# Designing a minibinder against a halobacterial SprT-like protein

The target was an SprT-like domain-containing protein from Halobacteria, possibly just one domain of it.

Target sequence: MNEVEWYAVTPPCSHDELLAAVRVYARDLVAHHDLSVNVSDLEWSVSTRAKRRAGLLRYRDDTPLEVRLAWRLFQNQGWHAVASTVRHELAHAHLVTEHADPTHGHRFQRLSDRLDTTTHCERFTDPDWWVVCADCENRLPRYRESRLVRNPGQYACGRCGGPLTVHAPE

Starting minibinder: MTLIEKLLKENGLDPEDYDEDDLEIADAFLEAYSGKYKDKNSIKYAYPDGYPSLKEFLDDLFPELSQFKPIK

Predicted starting complex, target first:
Amino acid sequence: MNEVEWYAVTPPCSHDELLAAVRVYARDLVAHHDLSVNVSDLEWSVSTRAKRRAGLLRYRDDTPLEVRLAWRLFQNQGWHAVASTVRHELAHAHLVTEHADPTHGHRFQRLSDRLDTTTHCERFTDPDWWVVCADCENRLPRYRESRLVRNPGQYACGRCGGPLTVHAPE
Amino acid sequence: MTLIEKLLKENGLDPEDYDEDDLEIADAFLEAYSGKYKDKNSIKYAYPDGYPSLKEFLDDLFPELSQFKPIK
């Protein structure tokens, strides 16, 4: 198969252009790594609302149904980040199919190492607010002005019981 | 109202602050914990299912439920 950059698209592009590139890349990944996944039987979609989750795999009766990818991940981190998420979700699809195993356990760790992907995605959306414990500096990003953000005095740090402060970036 | 939405609201959190897919996954896990996990016809999700415990799942996807709690 070709290098990951060969399949790349760059913003700006349409959702359909991204998903077309993803399907070509996924087809070649499945063939190269001998994965038990039928790429054409999966639904491929984007989520425009996802701010924290890079992707997901939906399945039923040990049969993969849909891979959904975060549009904001592509916009903010580009093709290479999306490609890593595609490898992550194909690993899940394979293990659900072959072993009824949807977990990040031992099988997933070995396959994810082979596929050069990870179990966690770094944050790809800048938060509108930070809530911070003044005592232990534990912090939480927020994307809306919730009650926690408006009234931090009604809440305490779950780790140390300390008071909370709220900060808007810039 | 879903189980995850109820849990969030009981903790002073707004479900609209979360991604809809995260809410669907969280509800699927909470319903599975209530005994629905044996239904082969239900829609399930990979990735969050891989957490060793419900605590680790909630800590990763819904950190607000454990990190910053309402004062009683």
């Amino acid at each position: 198969m070709n290098e990951v950059e060969w399949y790349a698209v760059t913003p700006p592009c349409s959702h359909d252009e991204l998903l077309a590139a993803v399907r070509v890349y996924a087809r070649d990944l499945v063939a190269h790594h001998d994965l038990s996944v039928n790429v054409s039987d999966l639904e491929w979609s984007v989520s425009t609302r996802a701010k924290r989750r890079a992707g997901l795999l939906r399945y039923r009766d040990d049969t993969p149904l849909e891979v959904r990818l975060a549009w904001r991940l592509f916009q903010n981190q580009g093709w290479h980040a999306v490609a890593s998420t595609v490898r992550h979700e194909l690993a899940h699809a394979h293990l659900v199919t072959e072993h009824a195993d949807p977990t990040h356990g031992h099988r997933f760790q070995r396959l994810s190492d082979r596929l050069d992907t990870t179990t966690h995605c770094e944050r790809f959306t800048d938060p509108d607010w930070w809530v911070v414990c003044a005592d232990c500096e534990n912090r939480l990003p927020r994307y809306r002005e919730s009650r926690l953000v408006r009234n931090p005095g009604q809440y305490a740090c779950g780790r140390c019981g300390g008071p909370l402060t709220v900060h808007a970036p810039e | 109202m879903t189980l995850i939405e109820k849990l969030l609201k009981e903790n002073g959190l707004d479900p609209e602050d979360y991604d809809e897919d995260d809410l669907e996954i969280a509800d699927a896990f909470l319903e599975a914990y209530s005994g629905k996990y044996k239904d082969k016809n239900s829609i399930k999700y990979a990735y969050p299912d891989g957490y060793p415990s419900l605590k680790e799942f909630l800590d990763d996807l819904f950190p607000e439920l454990s990190q910053f709690k309402p004062i009683k």

Every structure and binding outcome here was predicted from models of the complex, and none was measured.

## 1. P63E

We began with P63E, in the binder's fourth helix, where the proline rested against the target's L140. In the P63E variant, predicted recognition of the target was poorer, and we kept the starting sequence. The glutamate could not be placed in a reliable complex. Perhaps a charge was a poor partner for that leucine, or the helix needed proline's rigidity.

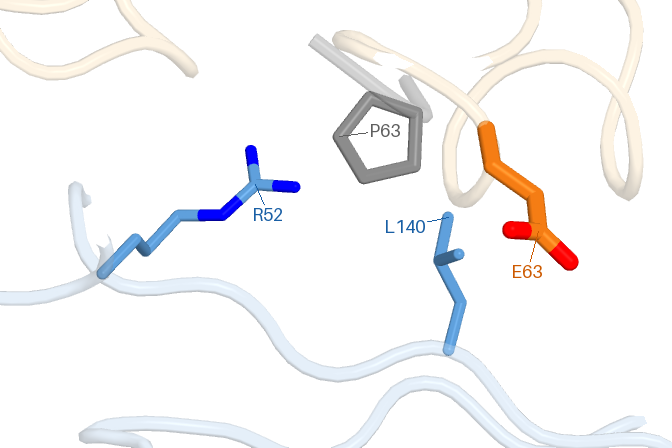
P63E near target R52 and L140, with the old side chain in gray, the new one in orange and target residues in blue. Dashes in these pictures mark polar contacts in a single prediction; some don't hold up in repeat predictions, and the text doesn't count them.

## 2. K69R

Next came K69R, in the binder's strand, where the lysine made a backbone hydrogen bond with target A156. The effect on predicted binding, judged against the parent sequence, was neutral, so lysine stayed. Arginine kept that bond and also touched target G158. A pairing between backbones presumably cared little which long, basic side chain came with it.

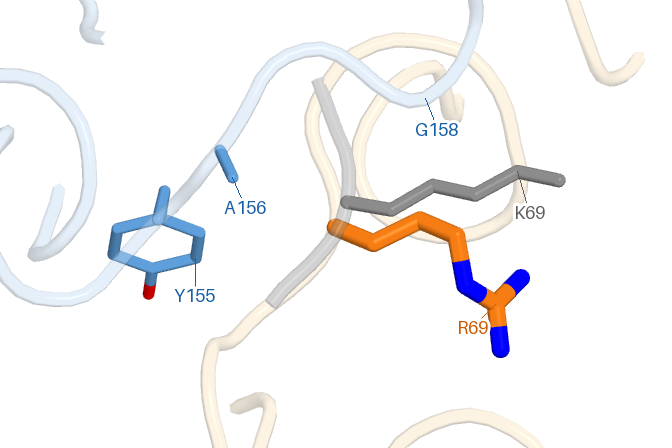
K69R beside target Y155, A156 and G158.

## 3. Y33E and D49P

This design combined Y33E and D49P. Binder Y33, in the second helix, had no lasting contact with the target, while D49, in a loop, lay against target P102. Following these mutations, the target was predicted to be bound far better, and this became the parent sequence.

E33 made no lasting contact either, but P49 settled against target H88. Next door, binder G50 gained a backbone hydrogen bond with target T119, and binder D19 formed salt bridges with target R49 and R53. Proline may have stiffened the loop in a useful shape, though neither mutation was tested alone and we could not divide the credit.

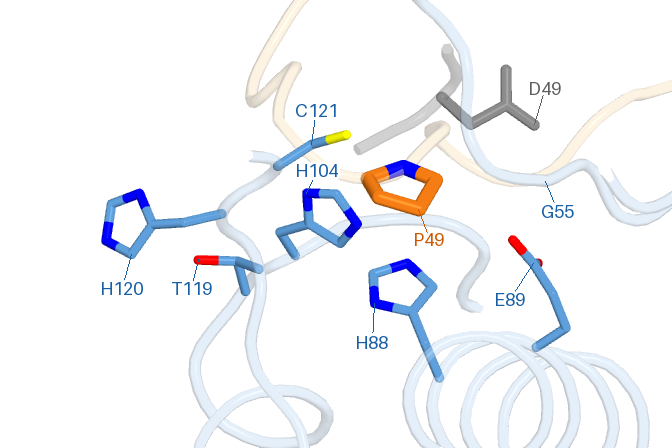
D49P near target H88, E89, H104 and T119, with the old binder laid onto the new pose.

## 4. A46L

In the same loop we had A46L. The alanine paired its backbone with target L57 and nestled among L57, H92 and P102. In the A46L variant, predicted recognition was far poorer, and the mutation was dropped. No trustworthy binding arrangement emerged. A pocket that suited a methyl group probably had no room for leucine.

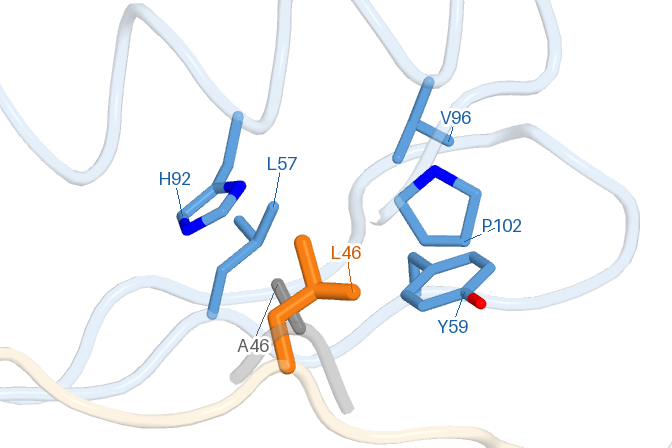
A46L among target L57, Y59, H92, V96 and P102.

## 5. G12E

G12E changed a loop glycine whose backbone hydrogen-bonded to target R147. The computed effect on binding was neutral, and we retained glycine. Glutamate preserved the backbone bond but added no salt bridge, so its charge apparently went unused.

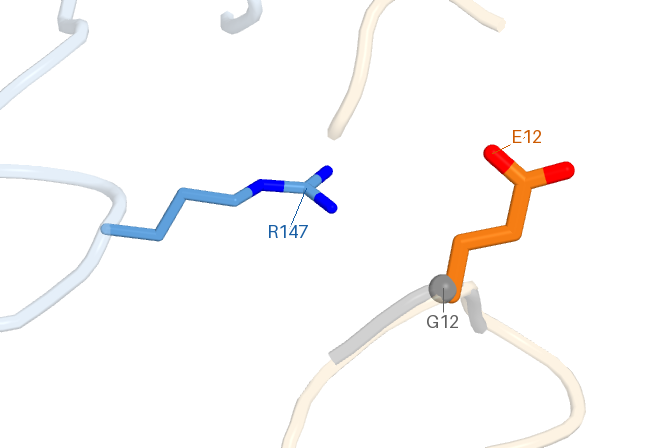
G12E beside target R147.

## 6. D60N

With D60N we moved to the binder's third helix, where the aspartate lay against target R52 and formed a salt bridge with it. Following D60N, the target was expected to be bound far worse than by the parent sequence, so aspartate stayed.

Asparagine made no persistent contact, and the binder shifted, with its D19 trading target R49 and R53 for R142. Since these two side chains are nearly the same size, the lost charge was the likely cause.

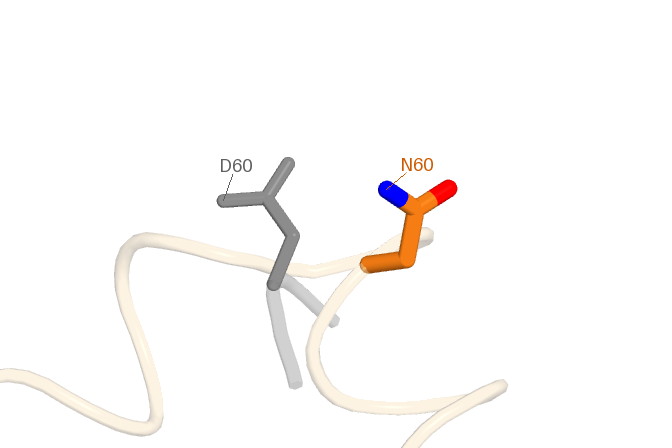
D60N, with the old binder laid onto the new pose and no target residue close enough to draw.

## 7. E24N

E24N sat in the binder's second helix, where the glutamate only grazed target R58. In the E24N variant, modelled recognition was better, and we carried it forward as the parent sequence.

The asparagine itself had no regular partner on the target. Elsewhere, binder D17 gained a salt bridge with target R150, and binder E64 a hydrogen bond to target S146, while binder F68 exchanged some neighbors. Any benefit seemed indirect, and the contacts at position 24 did not explain it.

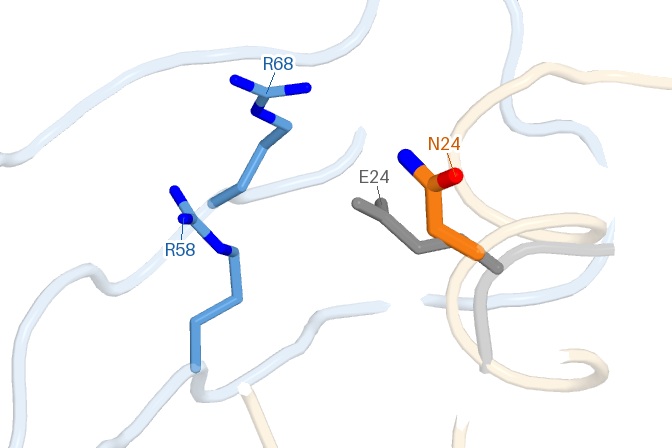
E24N near target R58 and R68.

## 8. D21F

One turn earlier in that helix came D21F. The aspartate formed salt bridges with target R53 and R68 and touched L56. The effect on predicted binding was a large reduction, and we discarded the mutation. The modelled complex was too uncertain to read contacts from. Most likely, a bulky, neutral ring could not replace a small acid between arginines.

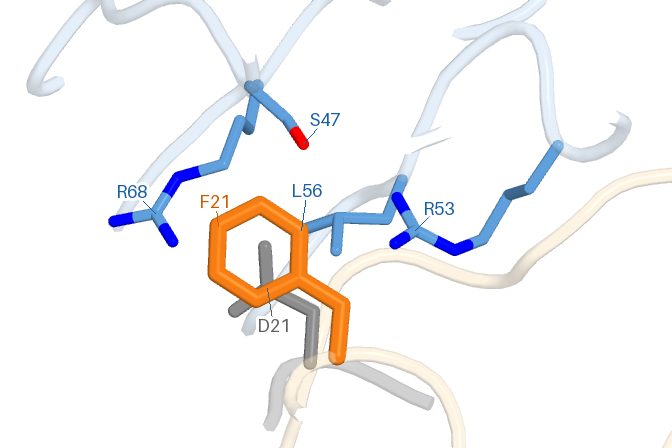
D21F near target S47, R53, L56 and R68, with the variant laid onto the earlier pose.

## 9. Y45N

Y45N changed a loop tyrosine that lay across target L56 and R58. Following Y45N, the target was predicted to be bound far worse, so tyrosine remained. Again, no dependable complex was found. The ring probably covered the leucine and the arginine's long side chain in a way that a small amide could not.

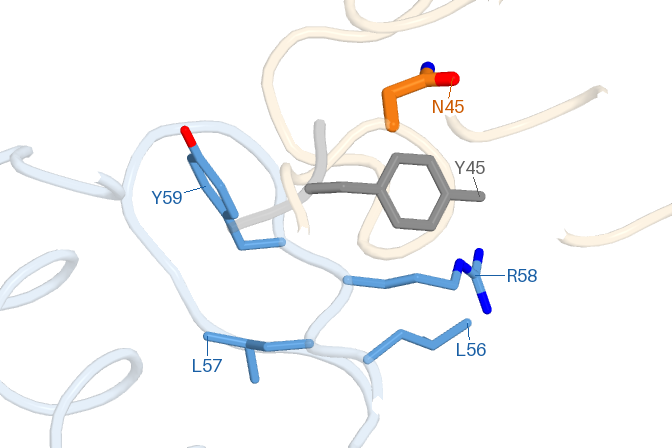
Y45N beside target L56, L57, R58 and Y59, with the variant laid onto the earlier pose.

## 10. E64D

E64D shortened an acid in the binder's fourth helix. The glutamate hydrogen-bonded to target S146 and the backbone of L148, and leaned on L148 and Y155. In the E64D variant, predicted recognition was intact, and the parent sequence stood. Aspartate lost those hydrogen bonds but still touched L148 and formed a salt bridge with target R142, which may have evened the trade.

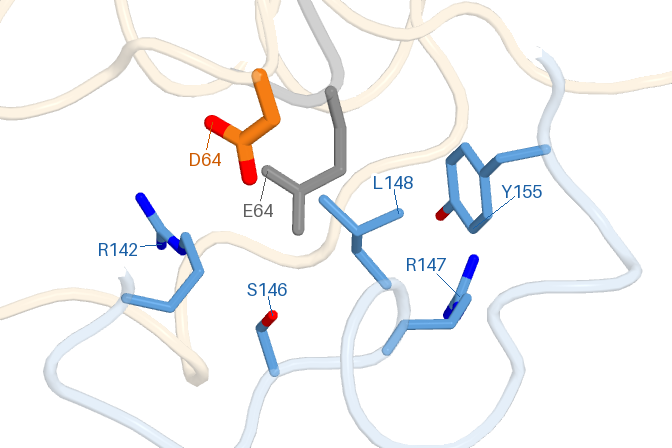
E64D among target R142, S146, L148 and Y155.

## 11. D17E and K40P

Here two binder loops changed, through D17E and K40P. D17 touched target S146 and formed a salt bridge with R150, while K40 lay against target D61 and paired with its backbone. The combined effect on computed binding was neutral, and neither was kept.

E17 held the salt bridge and made hydrogen bonds with target R144 and R147. P40 only brushed target R60 and D61, and the backbone bond was gone. Either both changes mattered little or they offset each other.

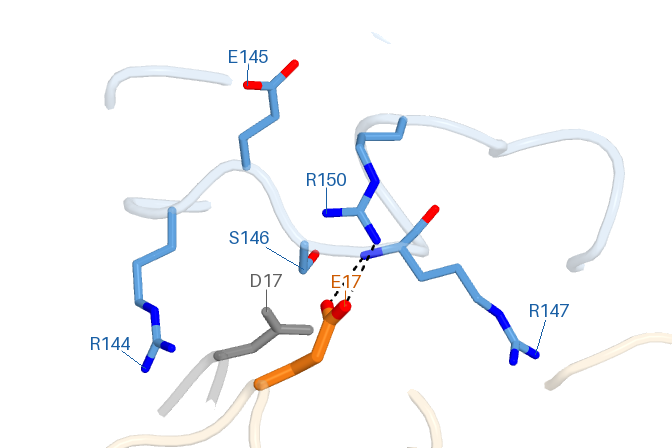
D17E near target R144, S146, R147 and R150.

## 12. G12D

We returned to the glycine whose backbone bonded to target R147, this time with G12D. Following G12D, the target was expected to be bound about as well as by the parent sequence, so glycine stayed.

Aspartate kept that bond, added a backbone hydrogen bond to target Y155 and formed a salt bridge with R147. Neither acid had helped here, with or without a salt bridge, which suggested that the backbone contact was what this position offered.

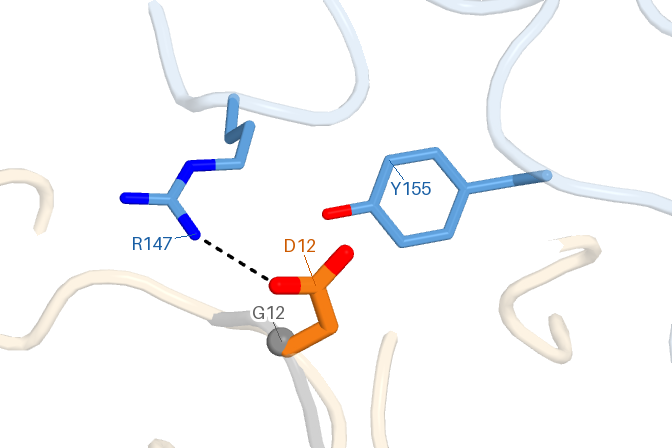
G12D beside target R147 and Y155, with the old binder laid onto the new pose.

## 13. P52S

P52S changed a loop proline that made only glancing contact with target H104. In the P52S variant, predicted recognition was better, and it became the parent sequence.

Serine hydrogen-bonded to H104, and the backbone of binder Y47 gained a bond to target H88. Farther off, binder L61 came against target R52. The hydroxyl plausibly gave the histidine a polar partner that proline could not supply.

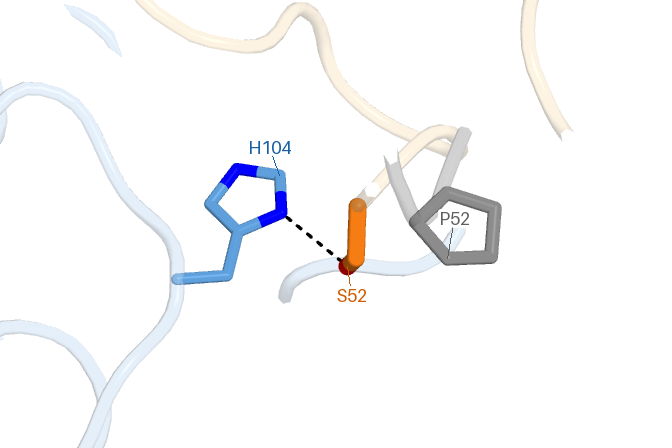
P52S beside target H104.

## 14. L61D

L61D replaced that leucine, in the binder's third helix, where it rested on target R52. The effect on modelled binding was a large reduction, and we kept leucine.

The aspartate still touched R52 and even formed a salt bridge with it, but binder G12, L13 and D17 lost contacts with target R147, Y155 and S146, respectively. Leucine may have supported the binder's own fold, or a second acid beside binder D60 may have been unwelcome. A new salt bridge was evidently no guarantee.

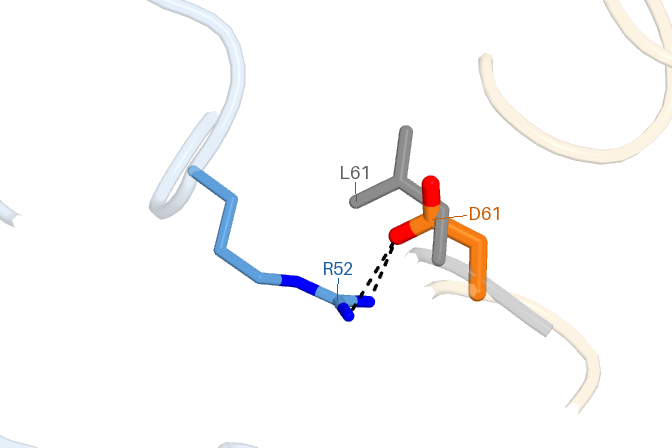
L61D beside target R52.

## 15. L13E and D14E

This design paired L13E with D14E in a binder loop. L13 lay against target Y155, and D14 just reached target R147. Following both mutations, the target was predicted to be bound about as well as before, and we adopted neither.

E13 stayed against Y155, hydrogen-bonded to it and formed a salt bridge with R147, while E14 made no lasting contact. Binder D17 and E64 lost bonds to target R147 and R142, respectively, so the gains may simply have been cancelled.

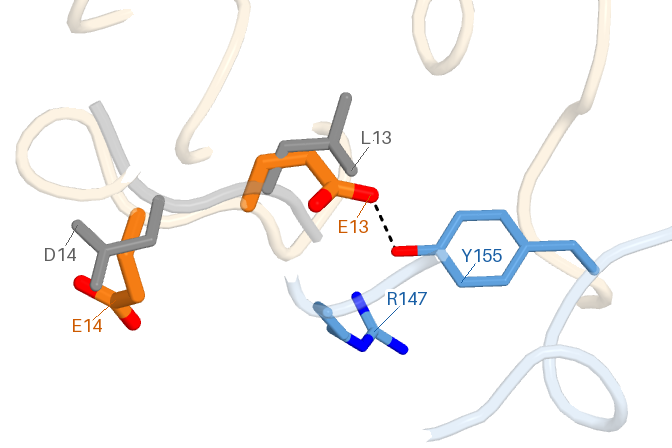
L13E and D14E near target R147 and Y155.

## 16. Y47P

Y47P altered a loop residue whose backbone hydrogen-bonded to target H88, H92 and H104 and to the backbone of P102. This tyrosine also lay against target T103 and H104. In the Y47P variant, computed recognition was poorer, so tyrosine stayed.

Proline kept the bonds to H92 and H104 but lost H88, P102 and T103. Its missing amide hydrogen probably explained the broken backbone pairing, and the loss of the aromatic ring may have added to the cost.

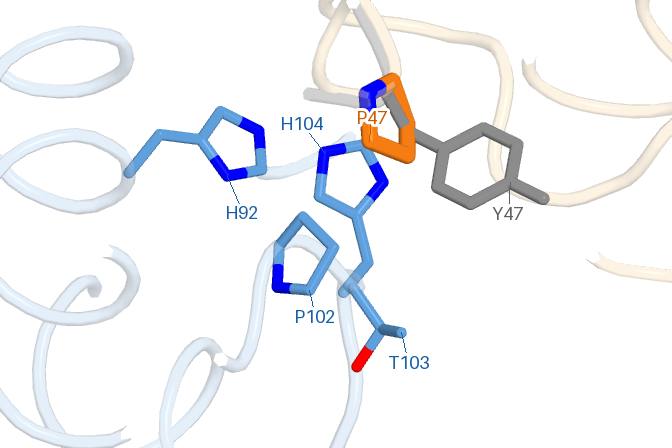
Y47P among target H92, P102, T103 and H104.

## 17. D17E

D17E now appeared alone. This loop aspartate touched target S146, hydrogen-bonded to the backbone of R147 and formed a salt bridge with R150. The effect on predicted binding, judged against the parent sequence, was neutral, and aspartate was retained. Glutamate kept both bonds and added one from its backbone to target R144. As the earlier double mutant had suggested, either acid seemed able to reach R150.

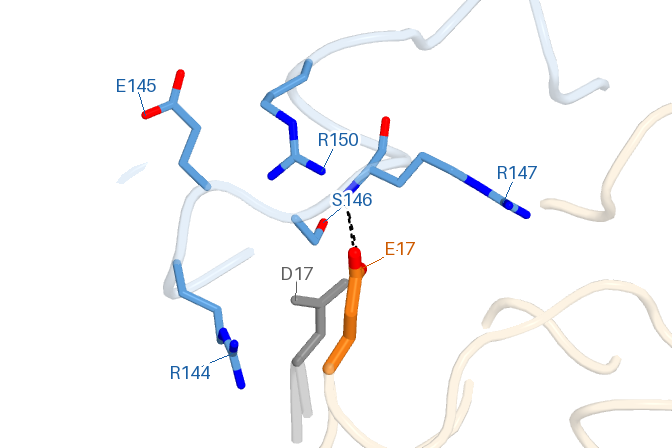
D17E beside target R144, S146, R147 and R150.

## What the predictions favored

The best design came from step 13 and carried E24N, Y33E, D49P and P52S. It was predicted to bind far better than the starting sequence, with a confidently modelled interface.

Final sequence: MTLIEKLLKENGLDPEDYDEDDLNIADAFLEAESGKYKDKNSIKYAYPPGYSSLKEFLDDLFPELSQFKPIK

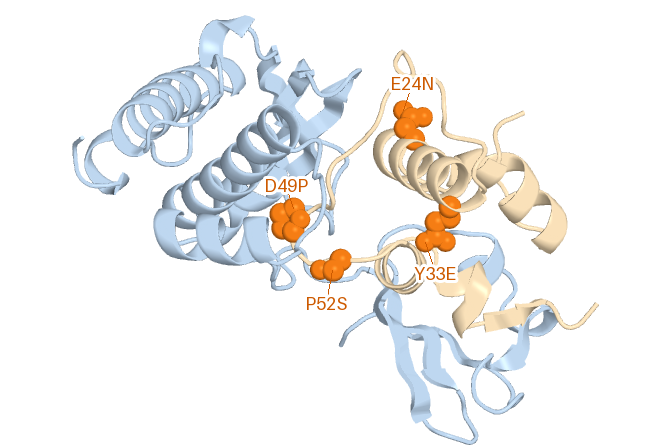
The final complex, with the target in pale blue, the binder in pale orange and the side chains that differ from the start as orange spheres.

So what did this target want? First, the predictions favored a close-fitting binder loop along the target's L56 to Y59 strand and its H88, H92 and H104. That meant an aromatic ring at binder position 45, a small side chain at 46, tyrosine with its free backbone amide at 47, and a hydroxyl at 52. Proline at 49 belonged to the largest gain, though only in company with E33.

Second, they favored acids in particular places: binder D21 between target R53 and R68, and binder D60 against target R52. Either acid served at binder positions 17 and 64, while neutral asparagine did better than glutamate at 24.

Third, they favored keeping binder L61 and P63 nonpolar. Binder F68 sat among target V131, L140, L148 and L164, next to backbone pairings from binder K69 and I71, although F68 and I71 were never varied.

The changes to avoid were bulk at binder position 46, a small polar residue at 45, proline at 47, loss of the acids at 21 or 60, and new acids at 61 or 63. Even on this arginine-rich surface, extra salt bridges from binder positions 12 and 13 brought no predicted gain.